User: What is the target?

Expert: It is a mammalian glutathione S-transferase, an enzyme that attaches glutathione to reactive compounds.

User: Here are the sequences.

Target: MSSSSESTMVLGYWDIRGLAHAIRMLLEFTDSAYEEKRYTCGEAPDYDRSQWLDVKFKLGLDFPNLPYLLDGKNKITQSNAILRYIARKHNMCGETEEEKIRVDIIENQVMDFRMQLVQINYSPDHEKLKPQYVEQLPGKLKQFSLFLGKFSWFAGEKLTFVDFLAYDVLDQNRMFEPKCLDEFSNLKAFMCRFEALEKIAAYMQSDRFFRMPINNKMAKWGNKRIC

Starting 83-residue minibinder: MSEEEFLKQLLEQFIRAPNPRLLKNFNEDRYEEFKREVRQEFIDFMKQHGIFQAFGGDQRAAERFFNRYGEPLLRARLRRYLQ

The predicted pose of the binder on its target:
Amino acid sequence: MSSSSESTMVLGYWDIRGLAHAIRMLLEFTDSAYEEKRYTCGEAPDYDRSQWLDVKFKLGLDFPNLPYLLDGKNKITQSNAILRYIARKHNMCGETEEEKIRVDIIENQVMDFRMQLVQINYSPDHEKLKPQYVEQLPGKLKQFSLFLGKFSWFAGEKLTFVDFLAYDVLDQNRMFEPKCLDEFSNLKAFMCRFEALEKIAAYMQSDRFFRMPINNKMAKWGNKRIC
Amino acid sequence: MSEEEFLKQLLEQFIRAPNPRLLKNFNEDRYEEFKREVRQEFIDFMKQHGIFQAFGGDQRAAERFFNRYGEPLLRARLRRYLQ
Repeated sequence: MSSSSESTMVLGYWDIRGLAHAIRMLLEFTDSAYEEKRYTCGEAPDYDRSQWLDVKFKLGLDFPNLPYLLDGKNKITQSNAILRYIARKHNMCGETEEEKIRVDIIENQVMDFRMQLVQINYSPDHEKLKPQYVEQLPGKLKQFSLFLGKFSWFAGEKLTFVDFLAYDVLDQNRMFEPKCLDEFSNLKAFMCRFEALEKIAAYMQSDRFFRMPINNKMAKWGNKRIC
Repeated sequence: MSEEEFLKQLLEQFIRAPNPRLLKNFNEDRYEEFKREVRQEFIDFMKQHGIFQAFGGDQRAAERFFNRYGEPLLRARLRRYLQ
């Protein structure tokens, strides 16, 4: 089977971390040739989204939305579908049945965990909700710590795309509550191991990398650019 | 707060800050078209930010939620553009 057609991939998303952070890291890790189309949301109170809306139906997407990935004839939406598309080219979706089961479990559990943080950060009641979230956070992290166990990566001993999702969500929670990982030594080791991956370390030192903003301008946390 | 209460609050904020392009040519004869566009933008927004799984991936449930809780707010907000 020939490699992808040598065409440069195009990743489209807002100019925020959001659902694109794991995708960007996976593209960098796999040495994929890609460009980004980053759309800008306007300021309050209108939050003008016309940069995206003006092109939404002109890209040939079956289910038009963000993020999207264009790779020649392949036009993909849904962030986890994009991750799987990239990962399949590099055998990063799990090989054994046991690995595939773990991939499927962690993919869904990480997305649930992501949503819990996103919800409170977009809520107008953010300040009232934060203490309850922080109180519950150790219990949530313990489940991920137990699932990782003594494995190097969440699907087992081989790195898969779900480790990129897990890293992103764990990092967001660490930014949200800085000491939350202190009692979970294997999660701390996982974060360090991921950050030590050669391509990831290089990406994180590059001008292309940003850790903030995480969220849209409408959010109550993670919405500010830090220069 | 319950997930339902969060979704109602998000919906209220989204409707109160509508995309100006959607309002330019609004008139009452186009209300159903406008409603469908705003409803889809709400759903798209949730998908863009990883919130849509609150509806279990069920677009019809999200549409019913919008029609029940969002449409009255949308009608109230649009009243000022019908004059």

Where is the site?

Expert: It spans the target's strand residues Tyr13 and Trp14, the stretch from Pro45 to Leu66, the helix carrying Met115 and Tyr122, and a loop with Asn216 and Met218. All structures and binding changes here come from computer prediction, with no laboratory measurement. Each mutant is compared with the reference, the best design so far.

User: What do p.Phe6Leu and p.Gln48Leu do to the binder?

Expert: They make it far less likely to bind, by the model. In the reference, Phe6 in helix 1 rests on target Gln119, Tyr122 and Ser123, while Gln48 in helix 3 hydrogen-bonds to target Trp14 and Asn65. Leucine cannot make side-chain hydrogen bonds, which may matter, but the mutant has no reliable pose to inspect.

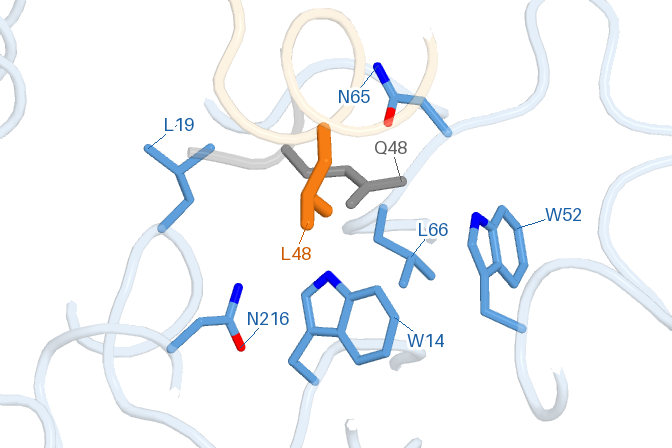
Binder p.Gln48Leu near Trp14, Asn65 and Leu66, with the old side chain gray, the new one orange and target residues blue. The close-ups each come from a single predicted structure, whose polar contacts are dashed; some don't hold up in repeat predictions, and the text doesn't count them.

User: And p.Gln48Val with p.Gly50Trp?

Expert: Predicted affinity decreases sharply, and the binder cannot be placed with confidence. Valine removes the Gln48 amide, and tryptophan may crowd the loop where Gly50 grazes target Leu19 and Met115.

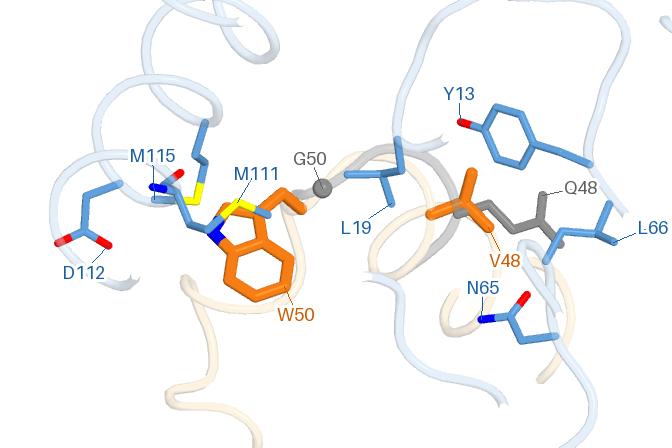
Binder p.Gln48Val and p.Gly50Trp near target Leu19, Asn65 and Met115.

User: How about p.Pro20Leu and p.Glu41Leu?

Expert: The pair is predicted to be harmless, though no improvement. Leu20 in helix 2 touches target Asp46 as proline does. Leu41 in helix 3 stays on target Leu53 but gives up the salt bridge to target Arg49, which therefore seems dispensable.

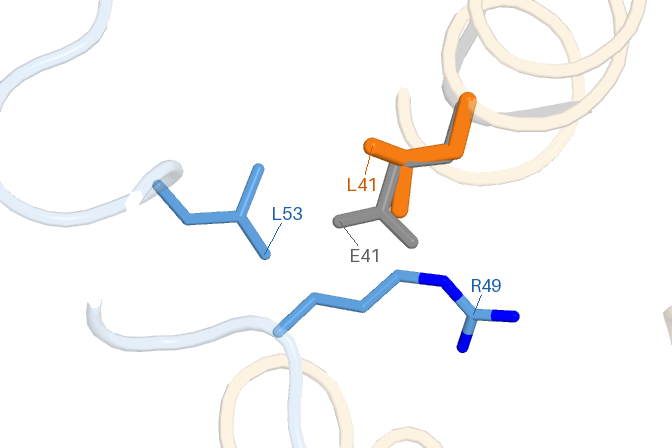
Binder p.Glu41Leu beside target Arg49 and Leu53.

User: What about p.Gln9Met with p.Gln48Asn?

Expert: This mutant ranks far lower. Met9 in helix 1 loses glutamine's hydrogen bonds to target Ser123 and Asp125. The shorter Asn48 keeps its hydrogen bonds but packs less against target Asn65, and binder His49 loses its bond to target Tyr122. Either mutation could be responsible.

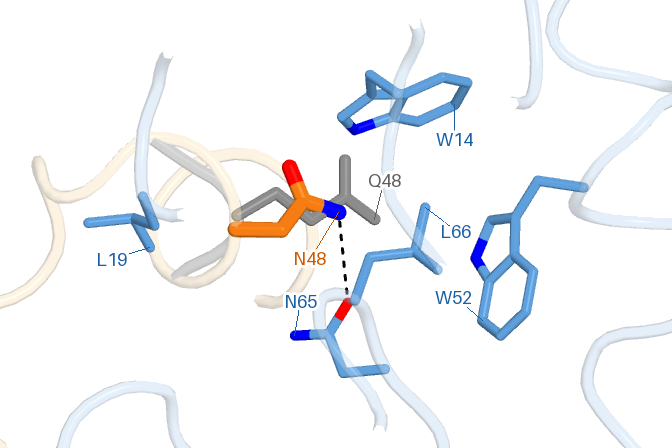
Binder p.Gln48Asn among target Trp14, Asn65 and Leu66.

User: Suppose p.Phe6Leu comes with p.Gln48Trp?

Expert: That is predicted to be very harmful, and no dependable pose emerges. Leucine offers less surface to target Tyr122, and tryptophan may fit poorly in the amide's place by target Trp14 and Asn65.

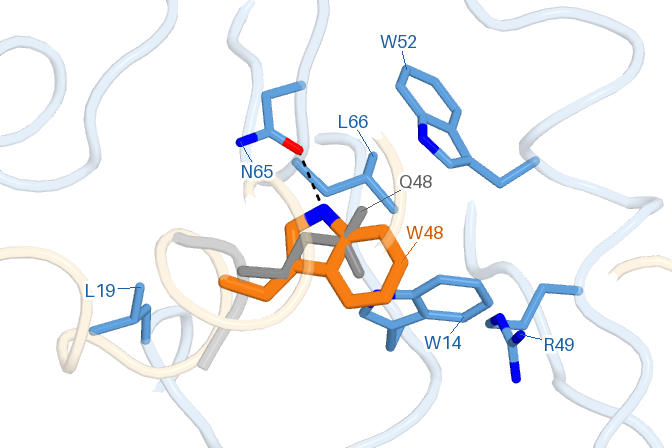
Binder p.Gln48Trp near target Trp14, Trp52 and Asn65.

User: How do p.Arg21Asp and p.Phe45Met fare?

Expert: Predicted affinity decreases. In helix 2, Arg21's salt bridge with target Asp54 gives way to two neighbouring negative charges. In helix 3, Met45 loses phenylalanine's packing on target Tyr122 and Met218. Both repulsion and lost packing are plausible causes.

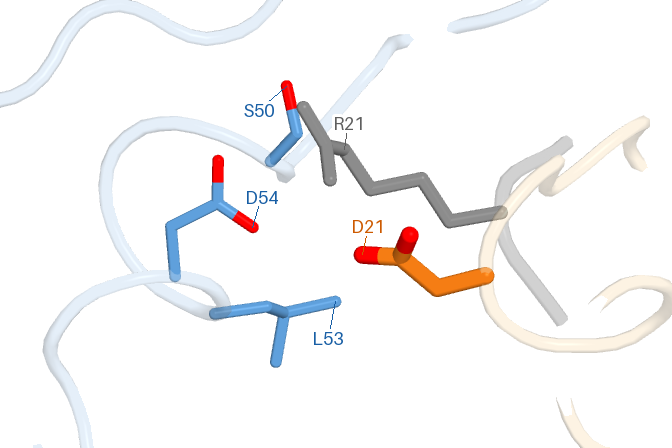
Binder p.Arg21Asp beside target Ser50, Leu53 and Asp54.

User: And p.Asn19Gln with p.His49Phe?

Expert: The mutant ranks higher and becomes the reference. Phe49 in helix 3 gives up histidine's hydrogen bond to target Tyr122 but gains packing on target Trp14 and Ile16, a nonpolar patch that probably suits its ring. Loop residue 19 shifts from target Leu53 to Arg49, and may share the credit.

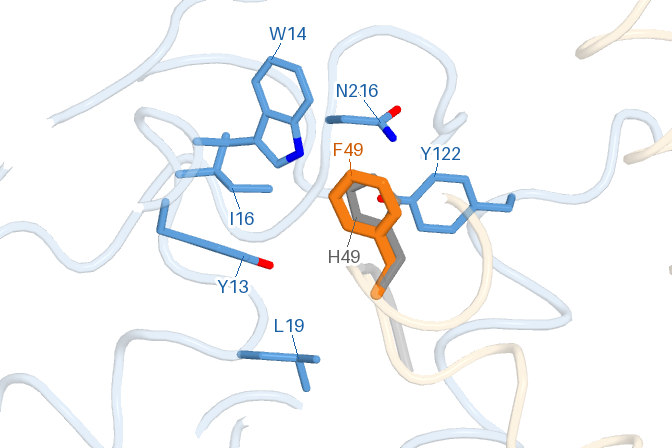
Binder p.His49Phe near target Trp14, Ile16, Tyr122 and Asn216.

User: What follows from p.Ser2Leu and p.Phe49Trp?

Expert: Predicted affinity drops steeply. Trp49 touches the same target residues as phenylalanine, and near the binder's start Leu2 loses only a glancing contact with target Gln119. Binder Arg21 also leaves target Leu53, but these contacts hardly explain so large a fall.

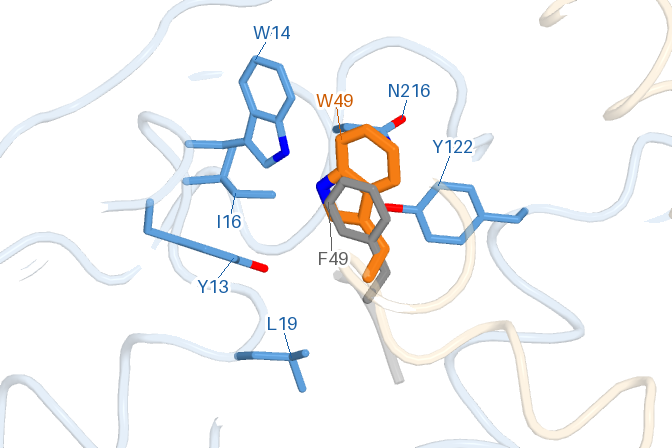
Binder p.Phe49Trp near target Trp14, Ile16 and Asn216.

User: What of p.Lys47Gln and p.Gly50Pro?

Expert: The binder is less likely to bind, by the model, despite new contacts. Gln47 in helix 3 hydrogen-bonds to target Asn65, and Pro50 meets target Leu19, Arg114 and Met115. However, binder Ile51 leaves target Val118, so rigid proline may distort a turn that glycine allows.

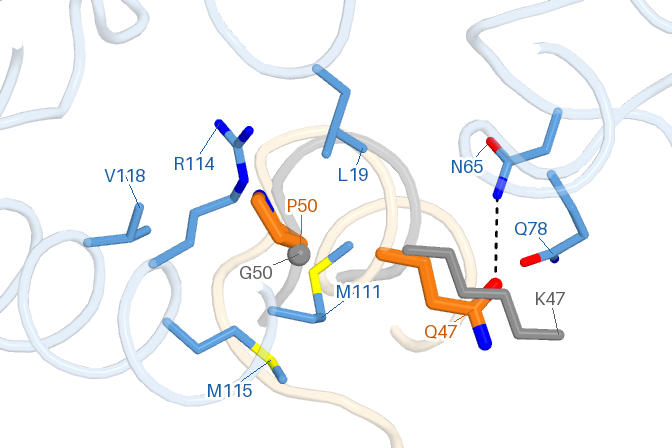
Binder p.Gly50Pro and p.Lys47Gln near target Leu19, Asn65 and Met115.

User: How about p.Glu41Gly with p.Gln53Met?

Expert: They rank much lower. Gly41 loses the salt bridge that glutamate now makes with target Lys56, and Met53 in helix 4 no longer rests on target Met111 and Met115. Glycine may also destabilize helix 3.

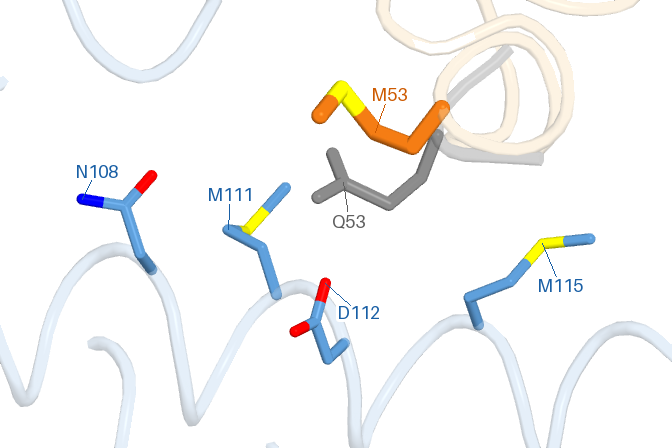
Binder p.Gln53Met near target Met111, Asp112 and Met115.

User: And p.Gln19Glu with p.Asp44Tyr?

Expert: The pair is predicted to be severely harmful, leaving the pose uncertain. Asp44 in helix 3 pairs with target Lys56 and lies against target Asn65, a role that bulky, neutral tyrosine seems unsuited to fill. Glu19 also brings negative charge near target Asp46 and Asp48.

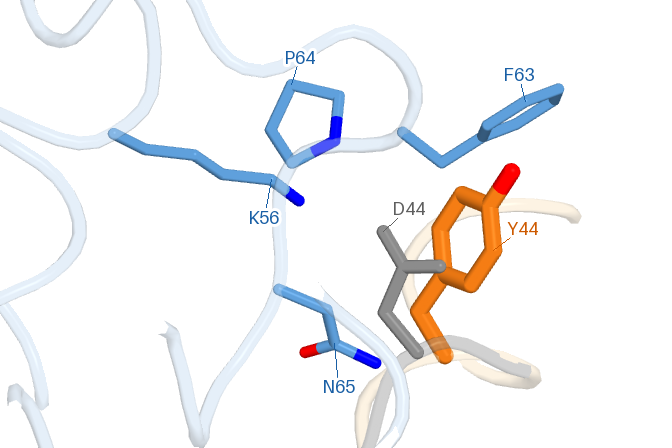
Binder p.Asp44Tyr near target Lys56, Pro64 and Asn65.

User: What do p.Leu10Phe and p.Gln13Arg do?

Expert: Predicted affinity increases, making this the reference. Both sit in helix 1. Phe10 reaches target Met218, where leucine has no lasting contact. Arg13 keeps glutamine's packing on Met218 and adds hydrogen bonds to the target backbone at Tyr122 and Met218. The longer reach apparently outweighs the like charge of nearby target Lys220.

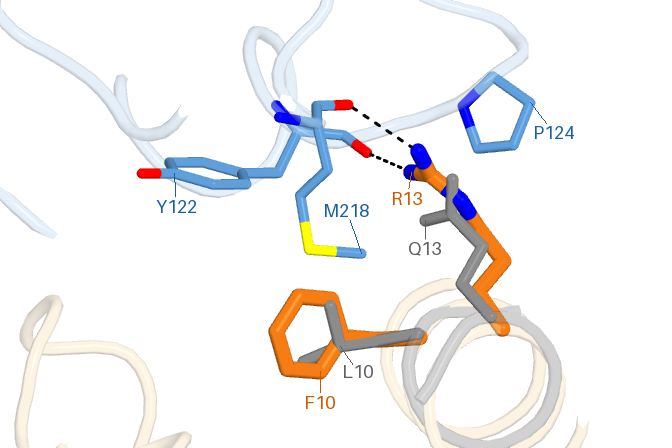
Binder p.Gln13Arg and p.Leu10Phe near target Tyr122, Pro124 and Met218.

User: What about p.Ala17Leu and p.Pro18Leu?

Expert: They are predicted to be helpful and are carried into the reference. Leu17, ending helix 1, packs on target Tyr47, whereas alanine only brushes that loop. Leu18 loses proline's contact with target Asp46, and binder Phe10 leaves target Met218. The gain may come from nonpolar packing on Tyr47, or from a reshaped binder loop that brings Gln19 onto target Leu53.

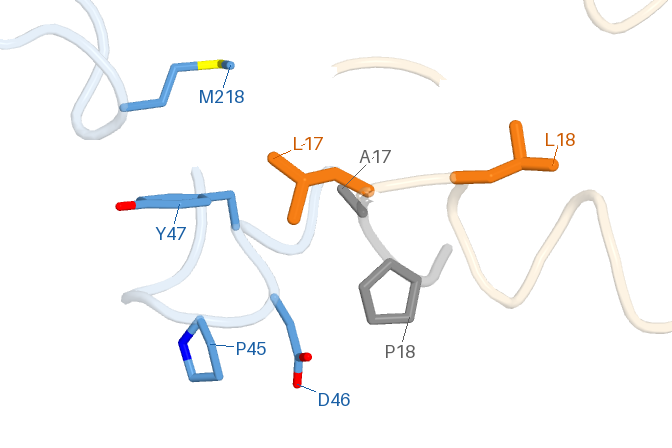
Binder p.Ala17Leu and p.Pro18Leu near target Pro45, Asp46 and Tyr47.

User: And reverting with p.Arg13Gln and p.Gln19Asn?

Expert: That ranks lower. Gln13 still touches target Met218 but loses the hydrogen bond to its backbone. Asn19 bonds to target Asp48 instead of the backbone of Tyr47 and Arg49. Both shorter side chains seem to lack the reach.

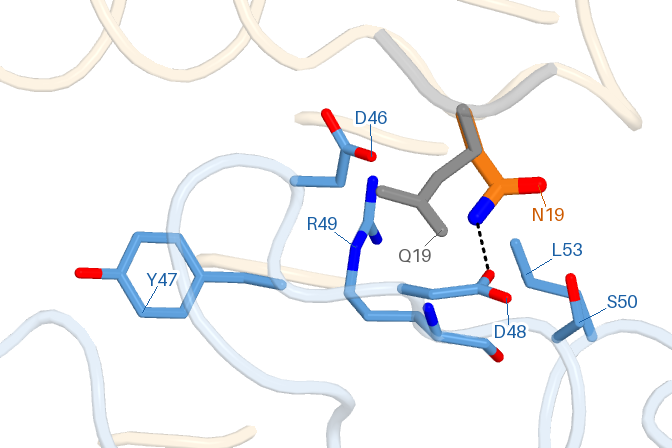
Binder p.Gln19Asn near target Tyr47, Asp48, Arg49 and Leu53.

User: How do p.Gln48Glu and p.Phe49Asn compare?

Expert: By the model, binding is far less likely. Glu48 gains a salt bridge with target Arg49 but loses the hydrogen bonds to target Trp14 and Asn65. Asn49 bonds to target Tyr122 and Asn216 but abandons Trp14 and Ile16. The new polar contacts appear to be poor compensation.

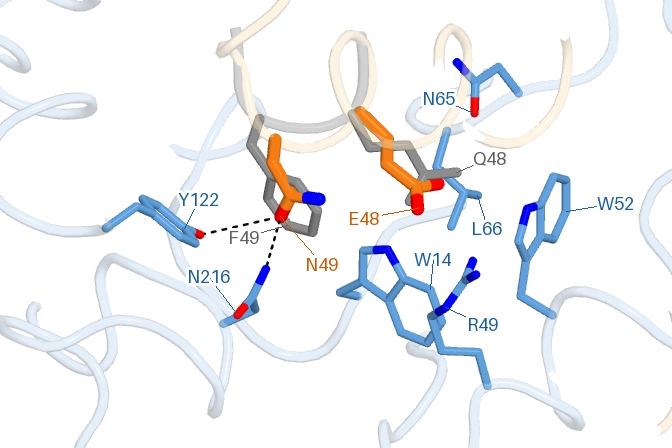
Binder p.Gln48Glu and p.Phe49Asn near target Trp14, Arg49, Asn65 and Tyr122.

User: What about p.Arg21Gln with p.Glu41Asp?

Expert: Predicted affinity is essentially unchanged, so the reference stays. Gln21 loses the salt bridge to target Asp54 but touches target Ser50 and Leu53. Asp41 switches partners from target Lys56 to Arg49. Neither original pairing looks essential.

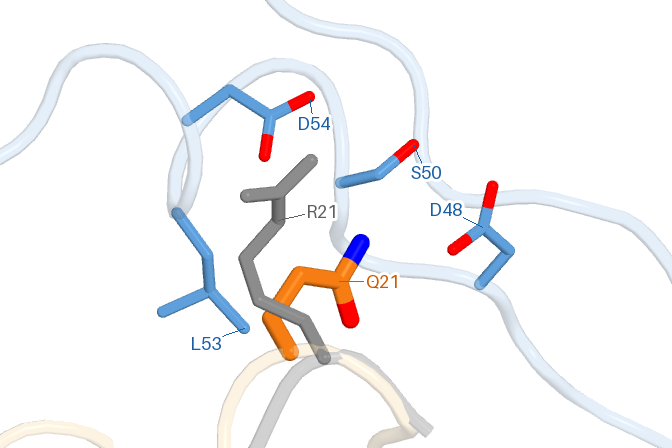
Binder p.Arg21Gln beside target Ser50, Leu53 and Asp54.

User: And p.Arg13Lys with p.Arg21Lys?

Expert: The mutant ranks about level with the reference and is not kept. Lys13 preserves the bond to target Met218's backbone, and Lys21 the salt bridge with target Asp54. A long, positive side chain seems sufficient at both positions.

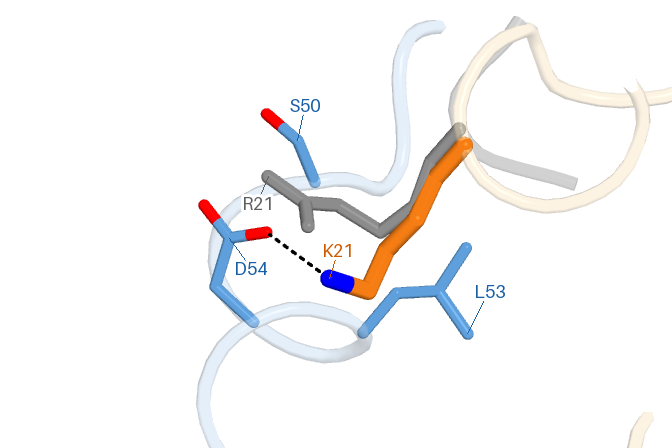
Binder p.Arg21Lys beside target Leu53 and Asp54.

User: Which design is best overall?

Expert: The one carrying p.Leu10Phe, p.Gln13Arg, p.Ala17Leu, p.Pro18Leu, p.Asn19Gln and p.His49Phe. It ranks far above the start, with a confidently predicted interface.

Final binder: MSEEEFLKQFLERFIRLLQPRLLKNFNEDRYEEFKREVRQEFIDFMKQFGIFQAFGGDQRAAERFFNRYGEPLLRARLRRYLQ

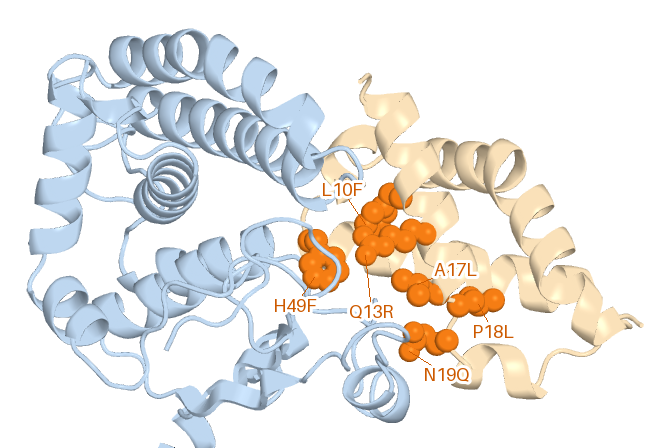
The final complex, target pale blue and binder pale orange, with side chains that differ from the start as orange spheres.

User: So what does this target want from a binder?

Expert: Mutations come in pairs, so individual roles are inferred. In binder helix 3, the predictions favor Gln48 hydrogen-bonding to target Trp14 and Asn65, Phe49 against target Trp14 and Ile16, Asp44 facing target Lys56, and Phe45 on target Met218. Elsewhere they favor aromatic Phe6 by target Tyr122, polar Gln9 by target Asp125, arginine or lysine at 13 reaching target Met218, nonpolar Leu17 on target Tyr47, and Gln19 bonding to that loop's backbone. Gly50 and Gln53, near target Met115, seem best retained.

Binder position 21 accepts arginine, lysine or glutamine, and 41 accepts glutamate, aspartate or leucine. The predictions argue against aspartate at 21, glycine at 41, tyrosine at 44, and tryptophan or asparagine at 49, and most consistently against replacing Gln48, since every mutant that does so ranks far lower.